The target was a bacterial tetratricopeptide repeat protein, possibly a single domain of it: MKEGDSAFEKDFFNSALKHYEYAEDLIPNPHTDWEIALHVYVALGDCYFNLENYESANYCYNRALLCPDGIGCGYVWLGLGESLYELNRLEEAKDALMRAYILEGEDIFEDEKYFDIIKEVI

The starting binder was an antibody Fv: VH: QVQLVQSGAEVKKPGASVKVSCKAFGYTFTKYLIHWVRQAPGQGLEWVGWIYANNGYTNYAQKFQGRVTMTRDTSISTAYMELSRLRSDDTAVYYCARLDKYHWKLDIWGQGTMVTVSS VL: DIQMTQSPSSVSASVGDRVTIACRASESIDNLLNWYQQRPGKAPQLLIYAASNLQSGVPSRFSGSGSGTDFTLTINSLQPEDFATYYCQQDYFLPYTFGGGTKLEIK

Structure prediction before any mutation:
Amino acid sequence: MKEGDSAFEKDFFNSALKHYEYAEDLIPNPHTDWEIALHVYVALGDCYFNLENYESANYCYNRALLCPDGIGCGYVWLGLGESLYELNRLEEAKDALMRAYILEGEDIFEDEKYFDIIKEVI
Amino acid sequence: QVQLVQSGAEVKKPGASVKVSCKAFGYTFTKYLIHWVRQAPGQGLEWVGWIYANNGYTNYAQKFQGRVTMTRDTSISTAYMELSRLRSDDTAVYYCARLDKYHWKLDIWGQGTMVTVSS
Amino acid sequence: DIQMTQSPSSVSASVGDRVTIACRASESIDNLLNWYQQRPGKAPQLLIYAASNLQSGVPSRFSGSGSGTDFTLTINSLQPEDFATYYCQQDYFLPYTFGGGTKLEIK
Repeated sequence: MKEGDSAFEKDFFNSALKHYEYAEDLIPNPHTDWEIALHVYVALGDCYFNLENYESANYCYNRALLCPDGIGCGYVWLGLGESLYELNRLEEAKDALMRAYILEGEDIFEDEKYFDIIKEVI
Repeated sequence: QVQLVQSGAEVKKPGASVKVSCKAFGYTFTKYLIHWVRQAPGQGLEWVGWIYANNGYTNYAQKFQGRVTMTRDTSISTAYMELSRLRSDDTAVYYCARLDKYHWKLDIWGQGTMVTVSS
Repeated sequence: DIQMTQSPSSVSASVGDRVTIACRASESIDNLLNWYQQRPGKAPQLLIYAASNLQSGVPSRFSGSGSGTDFTLTINSLQPEDFATYYCQQDYFLPYTFGGGTKLEIK
């Protein structure tokens, strides 16, 4: 039962990954469409994160930072912090998660374990 | 007009403490971080730490951990930095600066407070 | 700690010259690099954020470029008010660190 649910979730995220990789290939190079690229890299990061490929997730979230206004997007910092946490890079994770908190507040944190490590220092 | 105004120059002996103030004008104080940066005479800039004016959360450079305390008083829109157990190499101009959290940039700086530590 | 290395440490130039200042990070900082100007006896002032974005009110003769580890600040057609010390600063990872500065002097 639980193993069947896990296999279904992996198939879903592998399919989503292919979709967003195709979307990435289609992003035009106009000076004004950085918000779309940001969304695609966050989506790729989320796919890799749910597949427990935390190194690839972290890479994709770092790509999102390079997009215009990526620095001001709390969800980008959340993805960076969560992936760093899972990679056991805890001091870097705390910095990124705190930036997400400063930008969006507590409600951005769906999984309490990520908020808990910055809560220790609040 | 958006500005940060710091307290005046201080002369201290080794082992003493100093508390520098930074009063904010022209913006909503509680929505921004205040960074503290120092500059020894003839030297470059060194980051000391930051405080989030909203909730008082702080982050200090490891070098100052245990000697620095940053606080704020939201009722008067003022941030404070206190440095204890002063040494002669703490002689510096201490700046406060506002962080724009959406671009992560220090866009407004105080005028600086000279702290001199001498026997 | 991420080390920021500026070069040159000083440069002499004349009004009207073009000057380029380099900044190198010891590891990738993406585009999280700021440039500050500090006139003698004054606080630093932000010139450029996120490697290439001009801060409001800064003259267009200033520009920044780079990503990863190598960054440059360029000043076209120097003016008398541009003679100052310039600092780069990374805000990618704690502790935030500054370059050693580049002093721009009148020839």

The site was mostly helical, with hydrophobic target residues such as L66, W77, M98 and I102 alongside the charged E92, D95 and R99, plus loop residues I71, G72 and I122. HC and LC mark the binder's heavy and light chains, each numbered sequentially. All structures and binding changes here were computed, and none was checked by experiment.

## Variant 1: HC Y102L, LC L32F, LC D91Y

HC Y102 touched target L103 and shared a backbone hydrogen bond with G72. LC L32 lay against target I71 and W77, and the LC D91 backbone bonded to target R99. With all three swapped, predicted affinity fell sharply. No reliable pose emerged, so the contacts could not explain why.

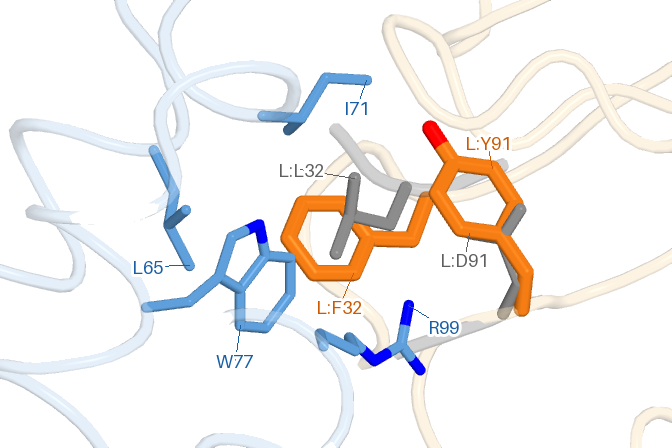
LC L32F and D91Y are shown near target L65, I71, W77 and R99, with old side chains gray, new ones orange and target residues blue. Here and below, any dashes link polar atoms that lie close in one sampled model; a bond that most other predictions lack is treated as absent in the text.

## Variant 2: HC Y57N, HC W104F, LC Y96F

In the starting design, HC Y57 touched target I122, HC W104 rested on target R99, and LC Y96 hydrogen-bonded to target D95 and R99. This variant was predicted to bind far worse. It could not be placed with confidence, and no single swap could be blamed.

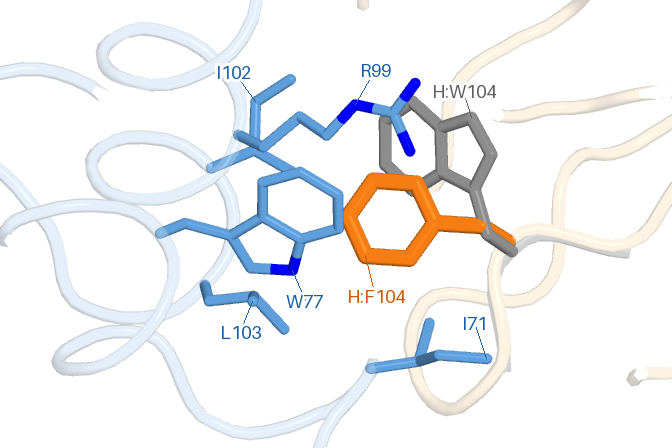
HC W104F is overlaid on the earlier design's pose, near target W77, R99 and I102.

## Variant 3: LC L94G

LC L94 sat against target D95. Predicted affinity rose when it became glycine, making this the best design so far. The glycine backbone hydrogen-bonded to target D95, probably a better partner for a carboxylate than a greasy side chain. Elsewhere, LC D30 reached target N62, and LC E27 came near the like-charged target E92.

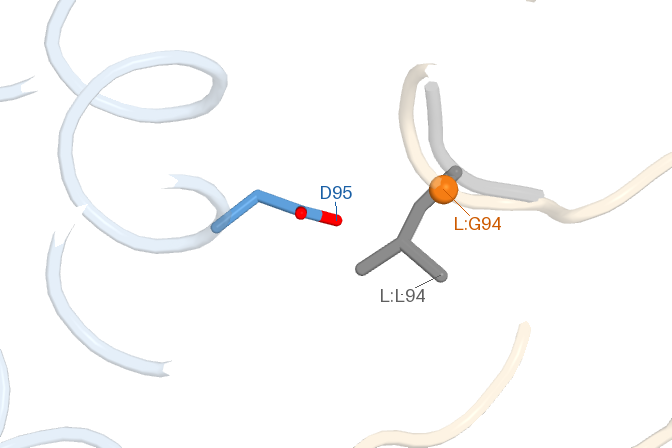
LC L94G is shown beside target D95.

## Variant 4: HC Y57V, LC D91S

HC Y57 now touched target M98, Y101 and I122, while LC D91 held target R99 through a backbone hydrogen bond and a salt bridge. The variant was predicted to bind better, and both swaps were kept. Valine still met target M98 and I122, and serine retained the backbone bond. A compact hydrophobe apparently sufficed and the salt bridge seemed dispensable, though neither swap was tested alone.

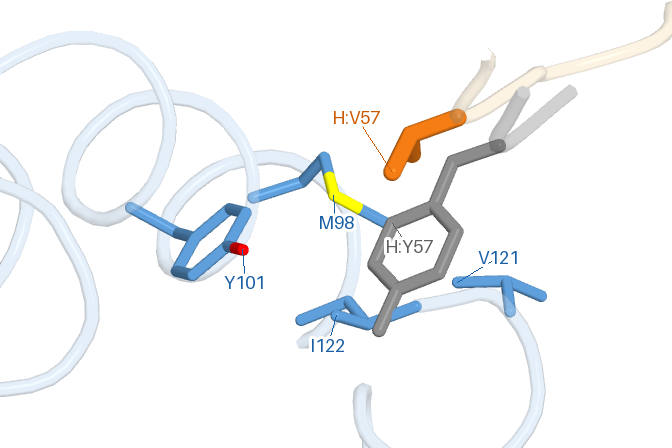
HC Y57V is shown with target M98, Y101, V121 and I122.

## Variant 5: HC N59H, LC E27Y, LC L32I

HC N59 grazed target D95, LC E27 sat near target E92, and LC L32 touched target I71 and W77. Predicted affinity was about unchanged, so the swaps were not kept. Histidine and isoleucine repeated the old contacts, while tyrosine hydrogen-bonded to target R89 and E92. LC Y92 lost contact with target L65, perhaps offsetting any gain.

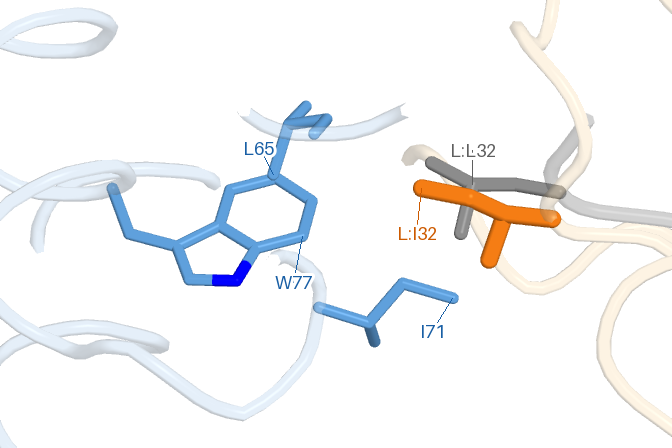
LC L32I is shown with target L65, I71 and W77.

## Variant 6: HC W104Y

The indole of HC W104 lay against target R99. With tyrosine there, the design was predicted to bind worse. The new ring still met the arginine, but LC Y92 lost target L65. A smaller ring probably offered the arginine less surface.

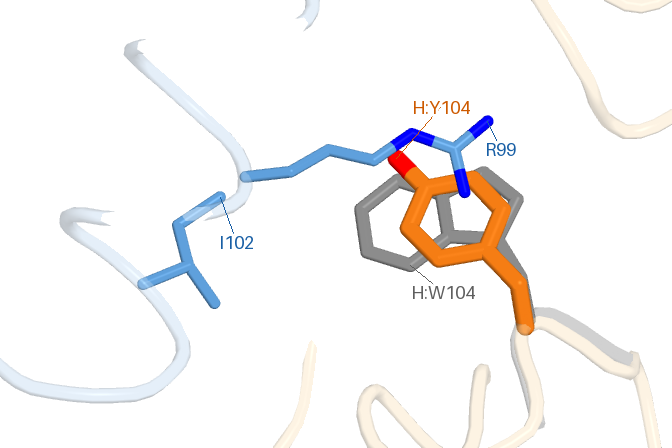
HC W104Y is shown beside target R99 and I102.

## Variant 7: HC W104F

The same tryptophan on target R99 became phenylalanine. Predicted affinity fell, although the contact persisted. Since both single-ring replacements lost ground, the likely cause was the missing indole rather than tyrosine's hydroxyl.

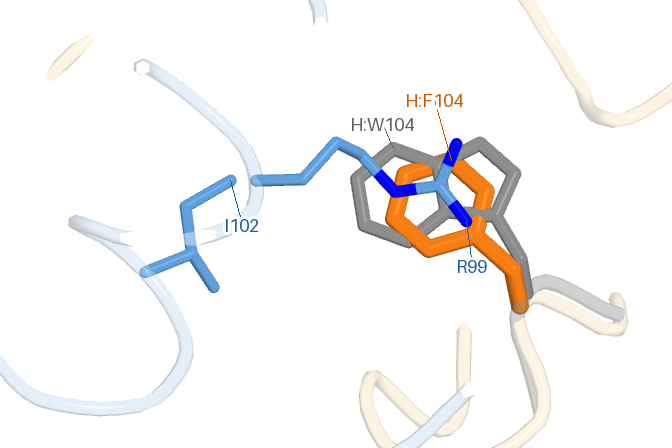
HC W104F is shown beside target R99 and I102.

## Variant 8: HC Y52L, HC V57E, LC F93L

HC Y52 touched target I102, HC V57 met target M98 and I122, and LC F93 covered target L84, E92 and D95. Predicted affinity fell steeply. HC L52 only brushed target Y101, HC E57 hydrogen-bonded to that tyrosine but left target M98, and LC L93 missed target L84. LC D30 and Y92 also lost target N62. Thinner hydrophobic packing plausibly outweighed the new bond and a contact gained between HC W104 and target I102.

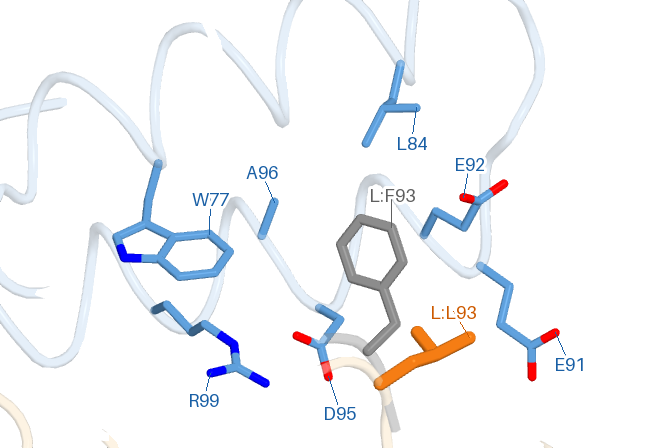
LC F93L is shown among target W77, L84, E92 and D95.

## Variant 9: HC Y52W, LC D30W, LC S91T

HC Y52 rested on target I102, LC D30 touched target N62 and L66, and the LC S91 backbone bonded to target R99. This combination was predicted to bind better and replaced variant 4 as the best design so far. All those contacts survived. HC W52 added target Y101, while LC W30 added target Y59 and a hydrogen bond to N62. The larger rings probably covered more helical surface, but the credit could not be divided among the three swaps.

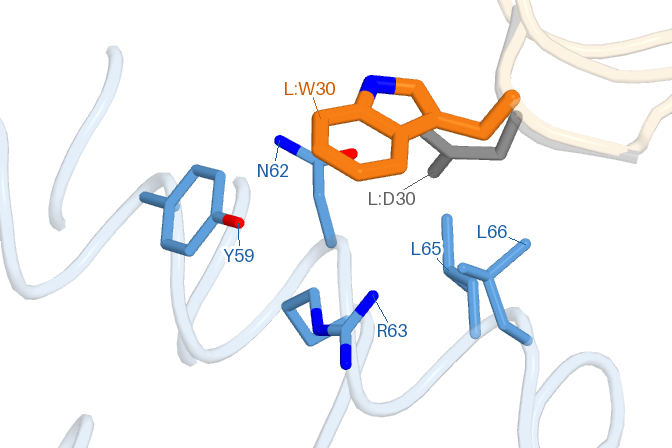
LC D30W is shown with target Y59, N62 and L66.

## Variant 10: LC Y92L, LC Y96F

LC Y92 hydrogen-bonded to target N62, touched L65 and bonded through its backbone to R99. LC Y96 hydrogen-bonded to target D95. Without these tyrosines, predicted affinity fell. Leucine kept the backbone bond but shifted to target W77, phenylalanine only skimmed target R99, and LC W30 lost target Y59. The missing hydroxyl bonds were a likely cause.

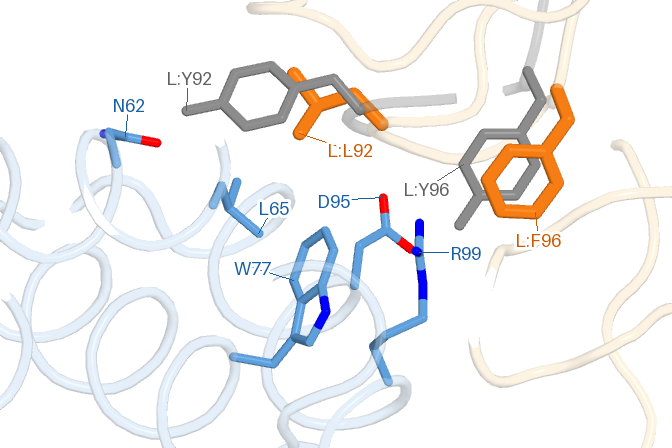
LC Y92L and Y96F are shown with target N62, L65, W77, D95 and R99.

## Variant 11: LC N31Y, LC F93Y

LC N31 touched target L66, and LC F93 lay against target L84, E92 and D95. The variant was predicted to bind worse. LC Y31 kept its contact, but LC Y93 lost target L84, perhaps because a hydroxyl suited that nonpolar spot poorly. LC W30 also lost its bond to target N62, and LC Y92 its contact with target L65.

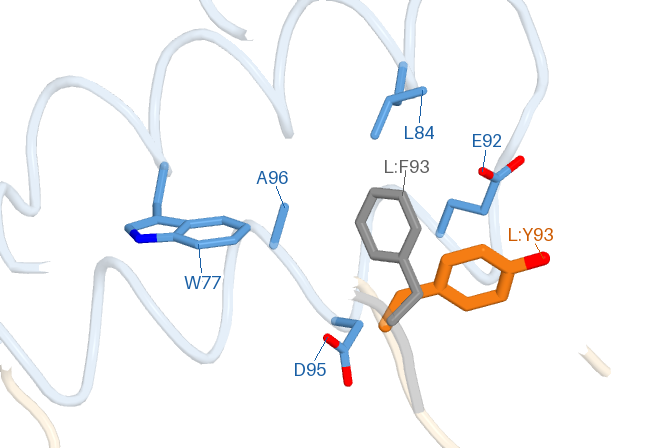
LC F93Y is shown among target L84, E92 and D95.

## Variant 12: LC T91S, LC F93L

LC T91 bonded through its backbone to target R99, while LC F93 reached target L84, E92 and D95. Predicted affinity fell with these two smaller residues. Serine kept the bond, but leucine fell short of target L84, a plausible cost. Contacts also shifted elsewhere: HC W104 gained target I71 and L103, while HC W50 lost target I102 and HC N55 lost target Y101.

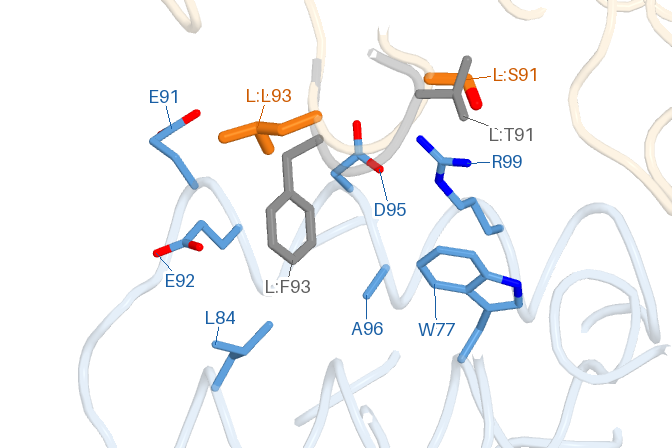
LC F93L and T91S are shown with target L84, E92, D95 and R99.

## Variant 13: HC W52Y, LC W30N, LC F93L

HC W52 spanned target Y101 and I102, LC W30 covered target Y59, N62 and L66, and LC F93 met target L84, E92 and D95. The resulting design was predicted to bind worse. Asparagine hydrogen-bonded to target N62 and touched L65 and L66, but the three positions gave up target Y101, Y59 and L84, respectively. LC G94 also lost its bond to target D95. Polar bonding apparently could not replace the aromatic coverage.

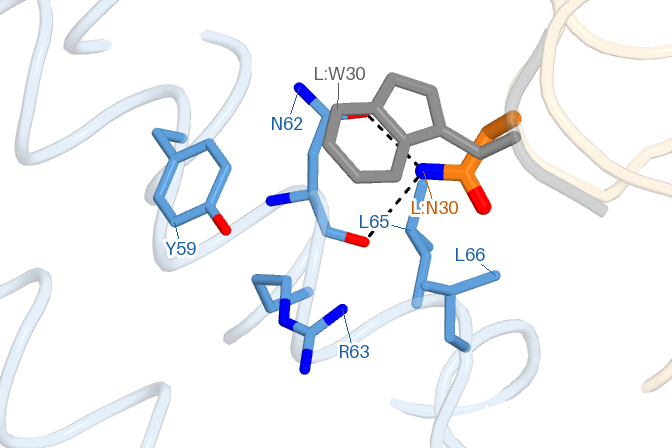
LC W30N is shown with target Y59, N62, L65 and L66.

## Variant 14: HC N55F

HC N55 hydrogen-bonded to target Y101. Predicted affinity held roughly level with phenylalanine, and the swap was not kept. The ring found no stable contact, suggesting that the original bond contributed little.

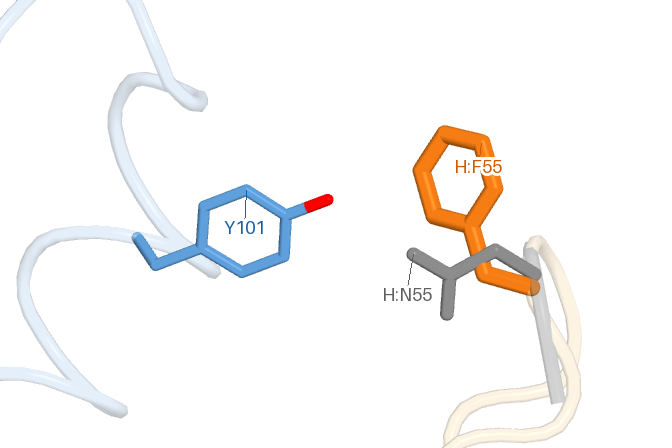
HC N55F is shown beside target Y101.

## Variant 15: HC W104K

Lysine replaced the tryptophan resting on target R99. The variant was predicted to bind far worse and gave no trustworthy pose. Presumably it both removed the aromatic face and put a positive charge near the arginine.

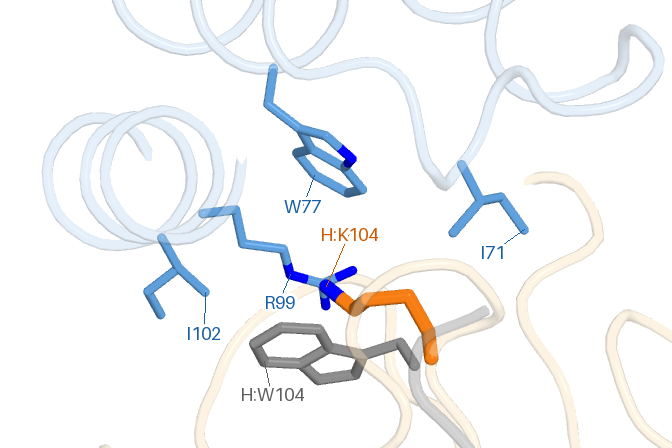
HC W104K is overlaid on the earlier design's pose, near target I71, W77, R99 and I102.

## The best design and what the target wanted

Variant 9 was the best overall and was predicted to bind far better than the start. It carried HC Y52W and Y57V with LC D30W, D91T and L94G: VH: QVQLVQSGAEVKKPGASVKVSCKAFGYTFTKYLIHWVRQAPGQGLEWVGWIWANNGVTNYAQKFQGRVTMTRDTSISTAYMELSRLRSDDTAVYYCARLDKYHWKLDIWGQGTMVTVSS VL: DIQMTQSPSSVSASVGDRVTIACRASESIWNLLNWYQQRPGKAPQLLIYAASNLQSGVPSRFSGSGSGTDFTLTINSLQPEDFATYYCQQTYFGPYTFGGGTKLEIK

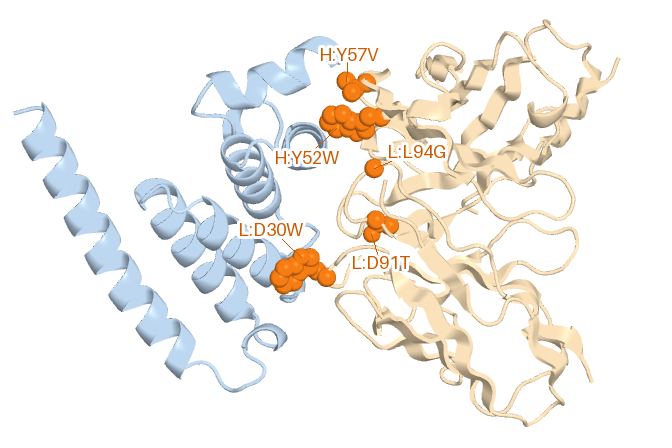
The whole final complex is shown with the target pale blue, the binder pale orange and the side chains that differ from the start as orange spheres.

The clearest predicted preferences, each isolated by single swaps, were tryptophan at HC 104 against target R99 and glycine over leucine at LC 94 beside target D95. HC L33, W50, K101 and Y102 covered the target's M98, I102 and L103 patch, though their individual worth went untested.

In combined swaps, the predictions favored broad aromatics at HC 52 and LC 30, a compact hydrophobe at HC 57 and a small neutral residue at LC 91. They also favored phenylalanine at LC 93 to reach target L84, and tyrosines at LC 92 and 96 to bond with target N62 and D95. They argued against a smaller ring or positive charge at HC 104, and against trading hydrophobic coverage for extra hydrogen bonds.